# Minibinder variants against a CO dehydrogenase flavoprotein C-terminal domain-containing protein

The target was the CO dehydrogenase flavoprotein C-terminal domain-containing protein of a Desulfobacteraceae bacterium.

Target sequence: MQQTEVLTQIKIPKMVPHTGMAFQKIGRVAQDIAVANAAALLVMDKKVCRKCVLAVGAVAPVPLRLKNIEKFIEGEEISPGLLDKVGNMVQEEVSPITDVRSTKEYRRMVIGVLVKRAIKQALSSLD

Starting binder: HKISRQQIDQLKVMLALMEEIDEPIELEFTFKSDGNGEERKVIKRFNRKQLKEFIERLERELQ

Co-folded model of the target and the binder:
Amino acid sequence: MQQTEVLTQIKIPKMVPHTGMAFQKIGRVAQDIAVANAAALLVMDKKVCRKCVLAVGAVAPVPLRLKNIEKFIEGEEISPGLLDKVGNMVQEEVSPITDVRSTKEYRRMVIGVLVKRAIKQALSSLD
Amino acid sequence: HKISRQQIDQLKVMLALMEEIDEPIELEFTFKSDGNGEERKVIKRFNRKQLKEFIERLERELQ
């Protein structure tokens, strides 16, 4: 058996021109806290989003593509106001559960924040 | 290597993102040793099939 190692982080280190990618998860507060996950891919033309791929985890039975929200973002400039609307739309589209680690209400709130963070981080990676 | 259910679910989210990518992606994994706390970084390149197979392997090992 190999020496014991614990996986602590997974990142996407490489960027393609005009394509930003980011992954966000809720950080650990305690070692056994269940988390939510979000990933974003953006292809931008100047300030306008040409392509948006959004995927979320731990807030539905399987990883979920947010296709309605992707279409809402495509063709738009990504502003703070747009991101607030996106956060609310995410909360409406997910189906989290309550378990011993967290409530469905908390997971629904957090995933809205994580998707906004993933989009912001994907944008910041484009330079 | 010790990996959690949550990290497997994270990889599944990344796999779903790849539905729109024809190219392989690179993922950077950071491991920390229990003994001395040393960090080790490994970069692995996956196409969609390879990442799916990797996730399936990890799920079997978690069982």

All structures and binding effects described here were computed, not measured in a laboratory.

## The first helix and first strand

Variant Val13→Leu/Lys32→Arg behaved as an improved binder in the prediction. On the binder's first helix, Val13 had touched target Phe23, Ala55 and Pro63. The longer leucine also reached Asn37, Ala38, Ala39 and Val56, apparently filling this largely nonpolar surface better. On the first strand, Arg32 kept the backbone hydrogen bonding to target Val6 and added contact with Thr8. Neither change was tested alone, and both were carried forward in the parent, the best design so far.

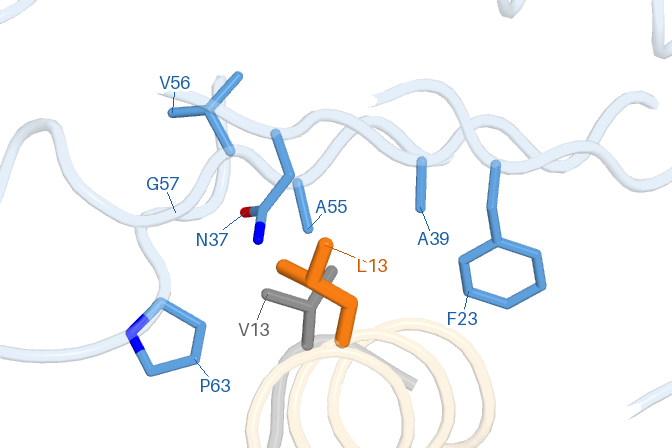
Val13→Leu near target Phe23, Asn37, Ala39, Ala55, Val56 and Pro63, with the old side chain gray, the new one orange and target residues blue. Only one of the repeated predictions is pictured each time, with dashes for its possible hydrogen bonds; only those that persist from model to model count as bonds in the text.

For Glu19→Gln/Phe29→Ile, the computed verdict was much worse binding. In the parent, Glu19 formed a salt bridge with target Arg65, and Phe29 rested against target Leu7 and Ile10. The candidate could not be placed reliably on the target, so its contacts were unknown. Losing the charge, the aromatic ring or both may have been responsible.

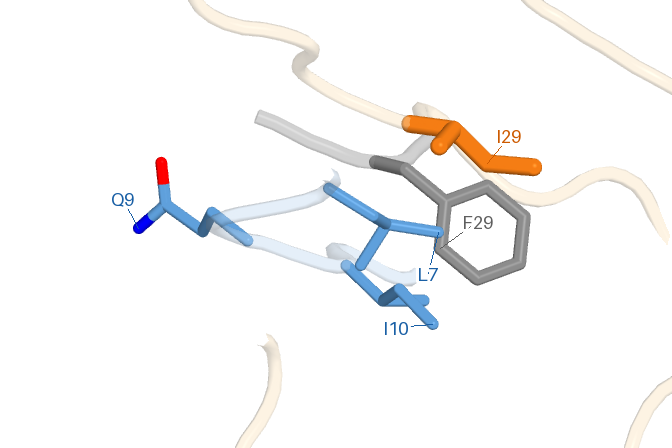
Phe29→Ile beside target Leu7, Gln9 and Ile10.

After His1→Phe, predicted affinity was on a par with the parent's. The N-terminal histidine had donated or accepted a hydrogen bond at target Glu5. Phenylalanine lost that bond but lay against both Glu5 and Leu7, perhaps an even trade of polar for nonpolar contact. His1 was retained.

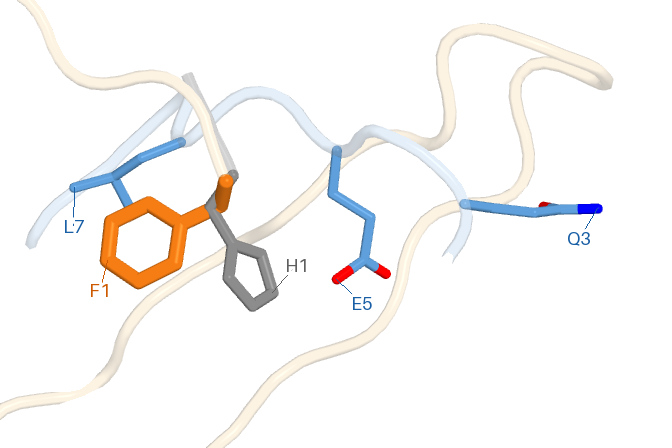
His1→Phe near target Gln3, Glu5 and Leu7.

## The helix face

The modelled complex bearing Ala16→Gln was about as tight as the parent's. Alanine had only grazed target Ala55 and Arg65, whereas glutamine made fuller contact with both and with Pro63. There was evidently room for a longer side chain, although a polar amide may have gained little by occupying it. The change was not kept.

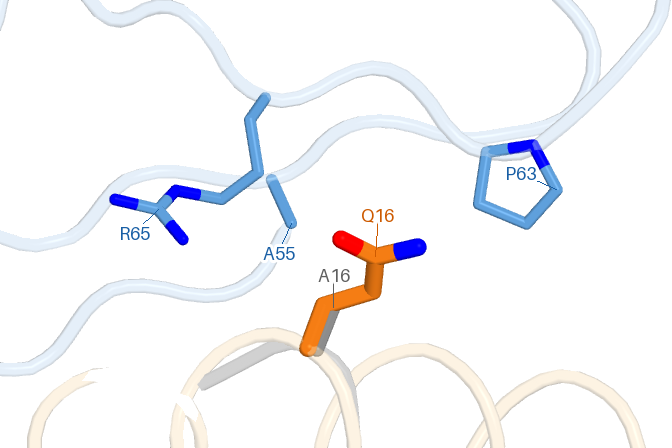
Ala16→Gln alongside target Ala55, Pro63 and Arg65.

Gln10→Lys/Arg40→Gln left predicted binding essentially unchanged. Lys10 preserved the helix's contact with target Phe23 and added a hydrogen bond to the backbone of target Ile10. On the binder's second strand, Gln40 gave up the salt bridge that arginine had made with target Glu5. Gain and loss may have cancelled, or both may have been minor, and the parent stood.

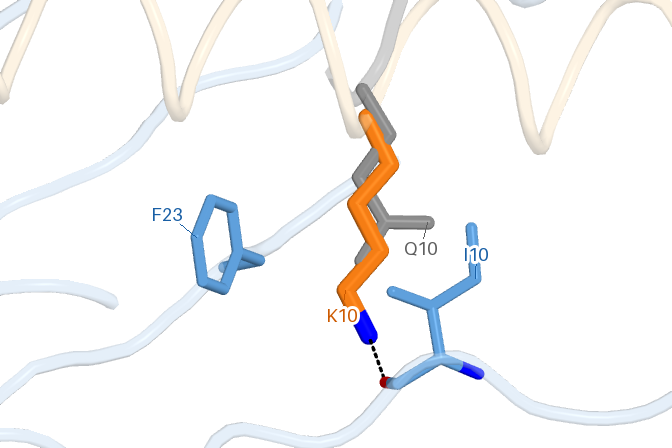
Gln10→Lys next to target Ile10 and Phe23.

Adding Ala16→Met to the binder was predicted to make binding tighter. Methionine met target Ala55, Pro63 and Arg65, as glutamine had, and extended to Leu64. The comparison suggested that length paid off here when the side chain was also hydrophobic, suiting the nonpolar loop residues and the aliphatic stem of Arg65. This candidate became the parent.

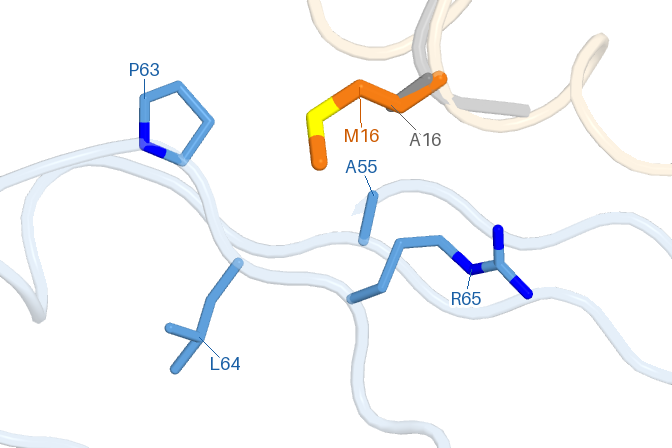
Ala16→Met with target Ala55, Pro63, Leu64 and Arg65.

## The N-terminal segment and its surroundings

Variant Lys2→Arg/Glu26→Leu behaved as a better binder in the model. Arg2 reproduced lysine's backbone hydrogen bonds to target Glu5 and Leu7 and its contact with Val6. Glu26 had only skirted target Lys11, Ile12 and Pro13, while Leu26 settled against the proline ring, a reasonable partner for a nonpolar side chain. Binder Arg5 and Gln6 also gained contacts with the target loop spanning Gln31 to Ile33. The benefit could not be assigned to either change, and both entered the parent.

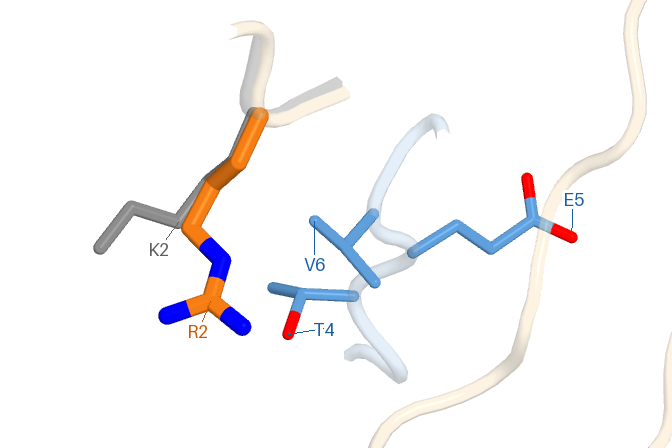
Lys2→Arg along target Thr4, Glu5 and Val6.

The predicted verdict on His1→Phe/Gln6→Asp was weaker binding. Phe1 lost the hydrogen bond to target Glu5 but gained a backbone bond with target Gln2. Binder Gln6 had hydrogen-bonded to target Lys25 and to the backbone at Arg28, Gln31 and Asp32. The shorter aspartate formed a salt bridge with Lys25 but lost those backbone bonds, consistent with a side chain that cannot donate hydrogen bonds as an amide does. The pair was discarded.

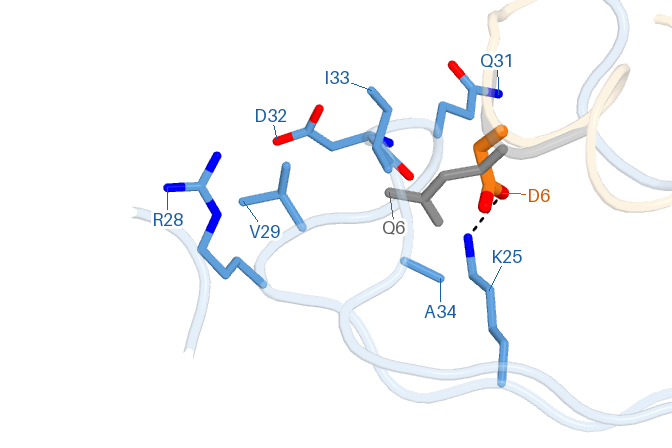
Gln6→Asp near target Lys25, Arg28, Gln31, Asp32, Ile33 and Ala34.

With His1→Phe alone, the binder showed a loss in predicted affinity relative to this parent. Phenylalanine again exchanged the hydrogen bond to target Glu5 for contact with Leu7, and the contacts did not explain why a formerly neutral trade was now unfavorable. The result also meant that Asp6 could not be singled out for the preceding loss. His1 stayed.

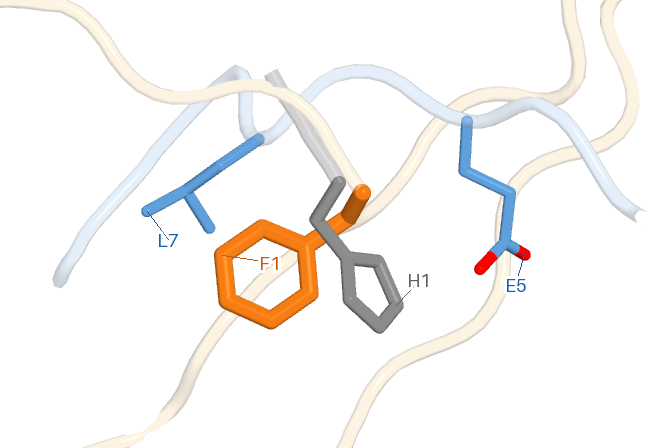
His1→Phe beside target Glu5 and Leu7.

## The hydrophobic center and its rim

The complex bearing Leu17→Trp/Glu28→Trp was predicted to be far looser than the parent's. Leu17 had been nestled among target Met21, Ala39, Ala40, Leu41 and Val53, while Glu28 paired through its backbone with target Lys11. No dependable binding arrangement emerged for the candidate. An indole may have been too large for the leucine's site, although Trp28 could also have contributed.

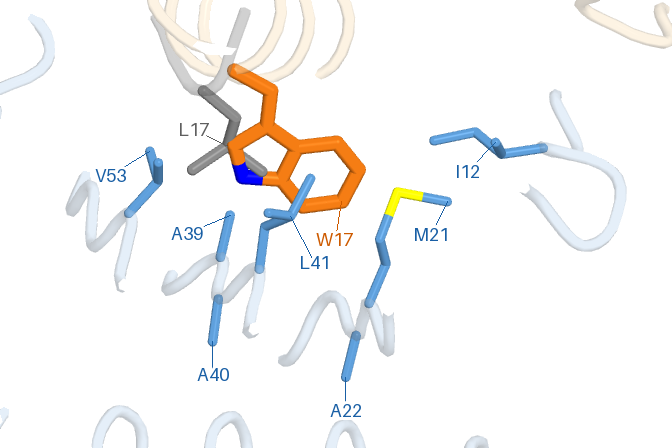
Leu17→Trp among target Met21, Ala39, Ala40, Leu41 and Val53.

Leu11→Phe/Ile25→Phe greatly weakened computed binding. Phe11 touched target Ile10 just as leucine had, and position 25 switched from target Met15 to Met21. Farther away, binder His1 lost its hold on target Glu5, and Arg2 lost its backbone bonding to that residue. The added bulk may have disturbed how the binder sat on the target, and neither ring was kept.

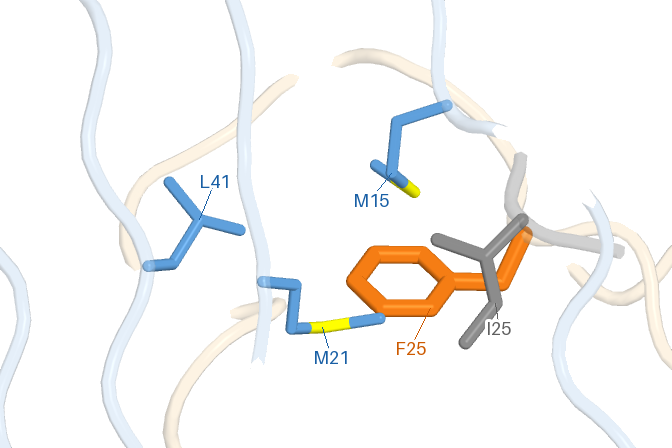
Ile25→Phe near target Met15, Met21 and Leu41.

Introducing Glu20→Ala was expected to make binding weaker. Alanine preserved the backbone hydrogen bond to target Lys51 and the contact with Val53, but lost both the packing and the salt bridge with Arg65. This single change suggested that the acidic side chain was useful at this positively charged rim, and Glu20 was retained.

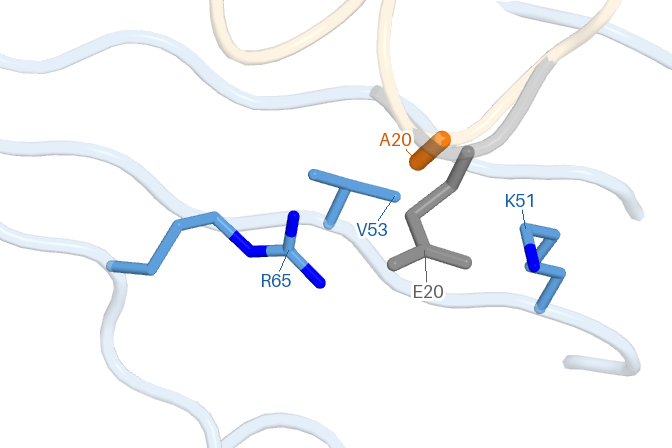
Glu20→Ala with target Lys51, Val53 and Arg65.

## Along the strand and helix

Variant Leu26→Val/Ser33→Tyr behaved much like the parent in the prediction. Val26 still touched target Pro13, suggesting that a smaller aliphatic residue could serve there. Ser33 had hydrogen-bonded to target Gln3, whereas tyrosine lay against Gln3 and Glu5 and bonded to the latter. The exchange brought no net advantage and was not adopted.

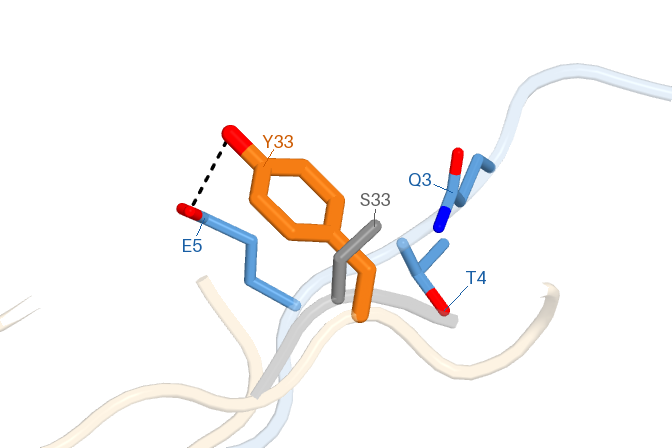
Ser33→Tyr beside target Gln3, Thr4 and Glu5.

For Asp9→Asn, the modelled verdict was steady binding. Aspartate had only brushed target Asn37, and asparagine was similarly peripheral, near Ile33. The charge at this helix position appeared to matter little, and the parent was kept.

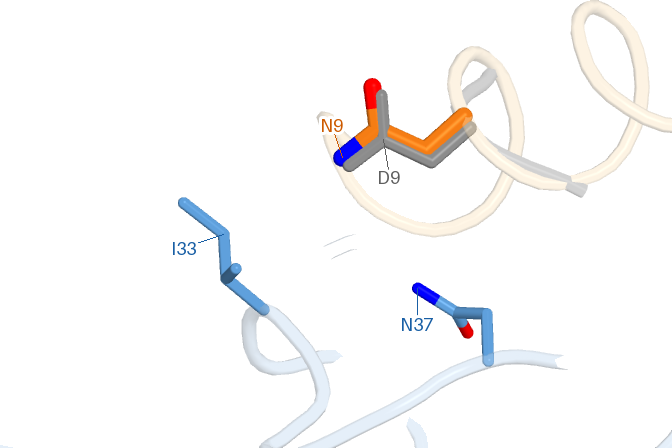
Asp9→Asn near target Ile33 and Asn37.

After Leu17→Thr/Glu20→Asp, predicted affinity fell far below the parent's. Thr17 remained near most of leucine's partners but lost target Ala40, and it brought a hydroxyl into a nonpolar site. Asp20 formed salt bridges with target Lys51 and Arg65 but lost the Val53 contact and the backbone bond to Lys51. Shortening both side chains probably loosened the packing more than the charge pairs could offset, although their separate effects were unresolved.

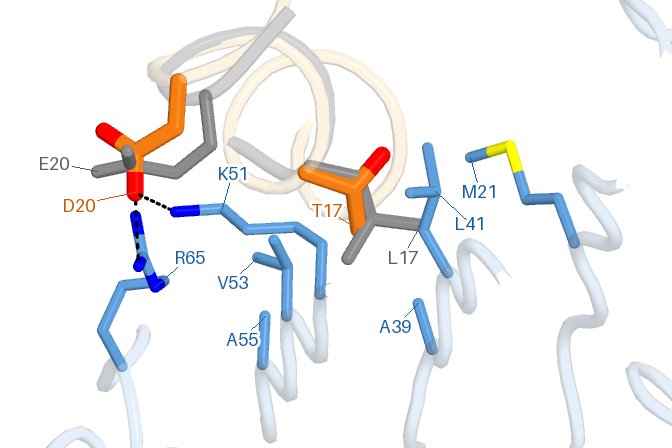
Leu17→Thr/Glu20→Asp with target Met21, Ala39, Leu41, Lys51, Val53 and Arg65.

The complex bearing Leu27→Tyr/Arg40→Ser was modelled as looser than the parent's. Leu27 had made only marginal contact, while tyrosine pressed against target Ile12, Pro13 and Met21. Ser40 lost the salt bridge and any lasting contact with target Glu5. The binder shifted, and its Arg2 and Ile3 lost interactions with target Val6 and Leu7. Because the earlier candidate containing Gln40 had tolerated losing the same salt bridge, displacement by tyrosine was plausible but unproven. Neither change was kept.

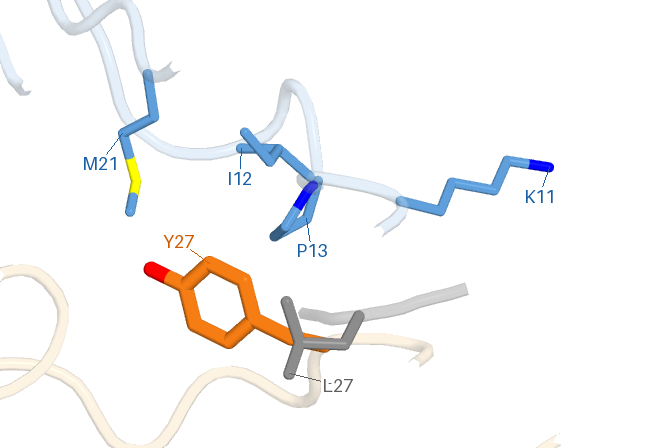
Leu27→Tyr near target Lys11, Ile12, Pro13 and Met21.

## The complete interface

The best design carried Lys2→Arg/Val13→Leu/Ala16→Met/Glu26→Leu/Lys32→Arg. Its interface was modelled with confidence, and it was predicted to bind far better than the starting design.

Final binder: HRISRQQIDQLKLMLMLMEEIDEPILLEFTFRSDGNGEERKVIKRFNRKQLKEFIERLERELQ

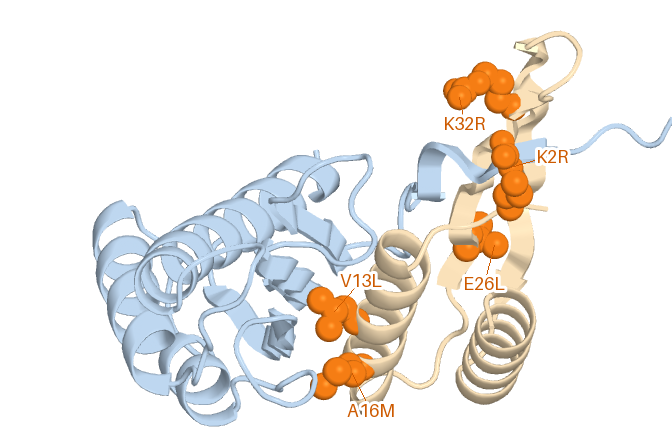
The final complex, with the target pale blue, the binder pale orange and side chains differing from the start shown as orange spheres.

The predictions favored a binder that laid a hydrophobic helix face on the target's sheet while pairing with the strand around target Glu5 to Lys11. That pairing came from the backbone of binder positions 2, 28, 30 and 32, with Phe29 covering target Leu7 and Ile10. On the helix, the favored residues were leucine at 13 near target Phe23 and Ala55, methionine at 16 against Pro63 and Leu64, and leucine at 17 among Met21, Leu41 and Val53. Of the changes kept, only Met16 was shown to help on its own.

At the edges, the models favored glutamate at binder position 20 for target Arg65 and histidine at 1 for target Glu5. The best design also had Glu19 paired with target Arg65, Gln6 bonded to the loop around target Asp32, and an aliphatic residue at 26 on target Pro13. The predictions argued against removing the Glu20 side chain. More tentatively, since these changes came in pairs, they disfavored a much larger or a small polar residue at 17, new aromatic bulk at 11, 25, 27 or 28, and replacing Gln6, Glu19 or Phe29.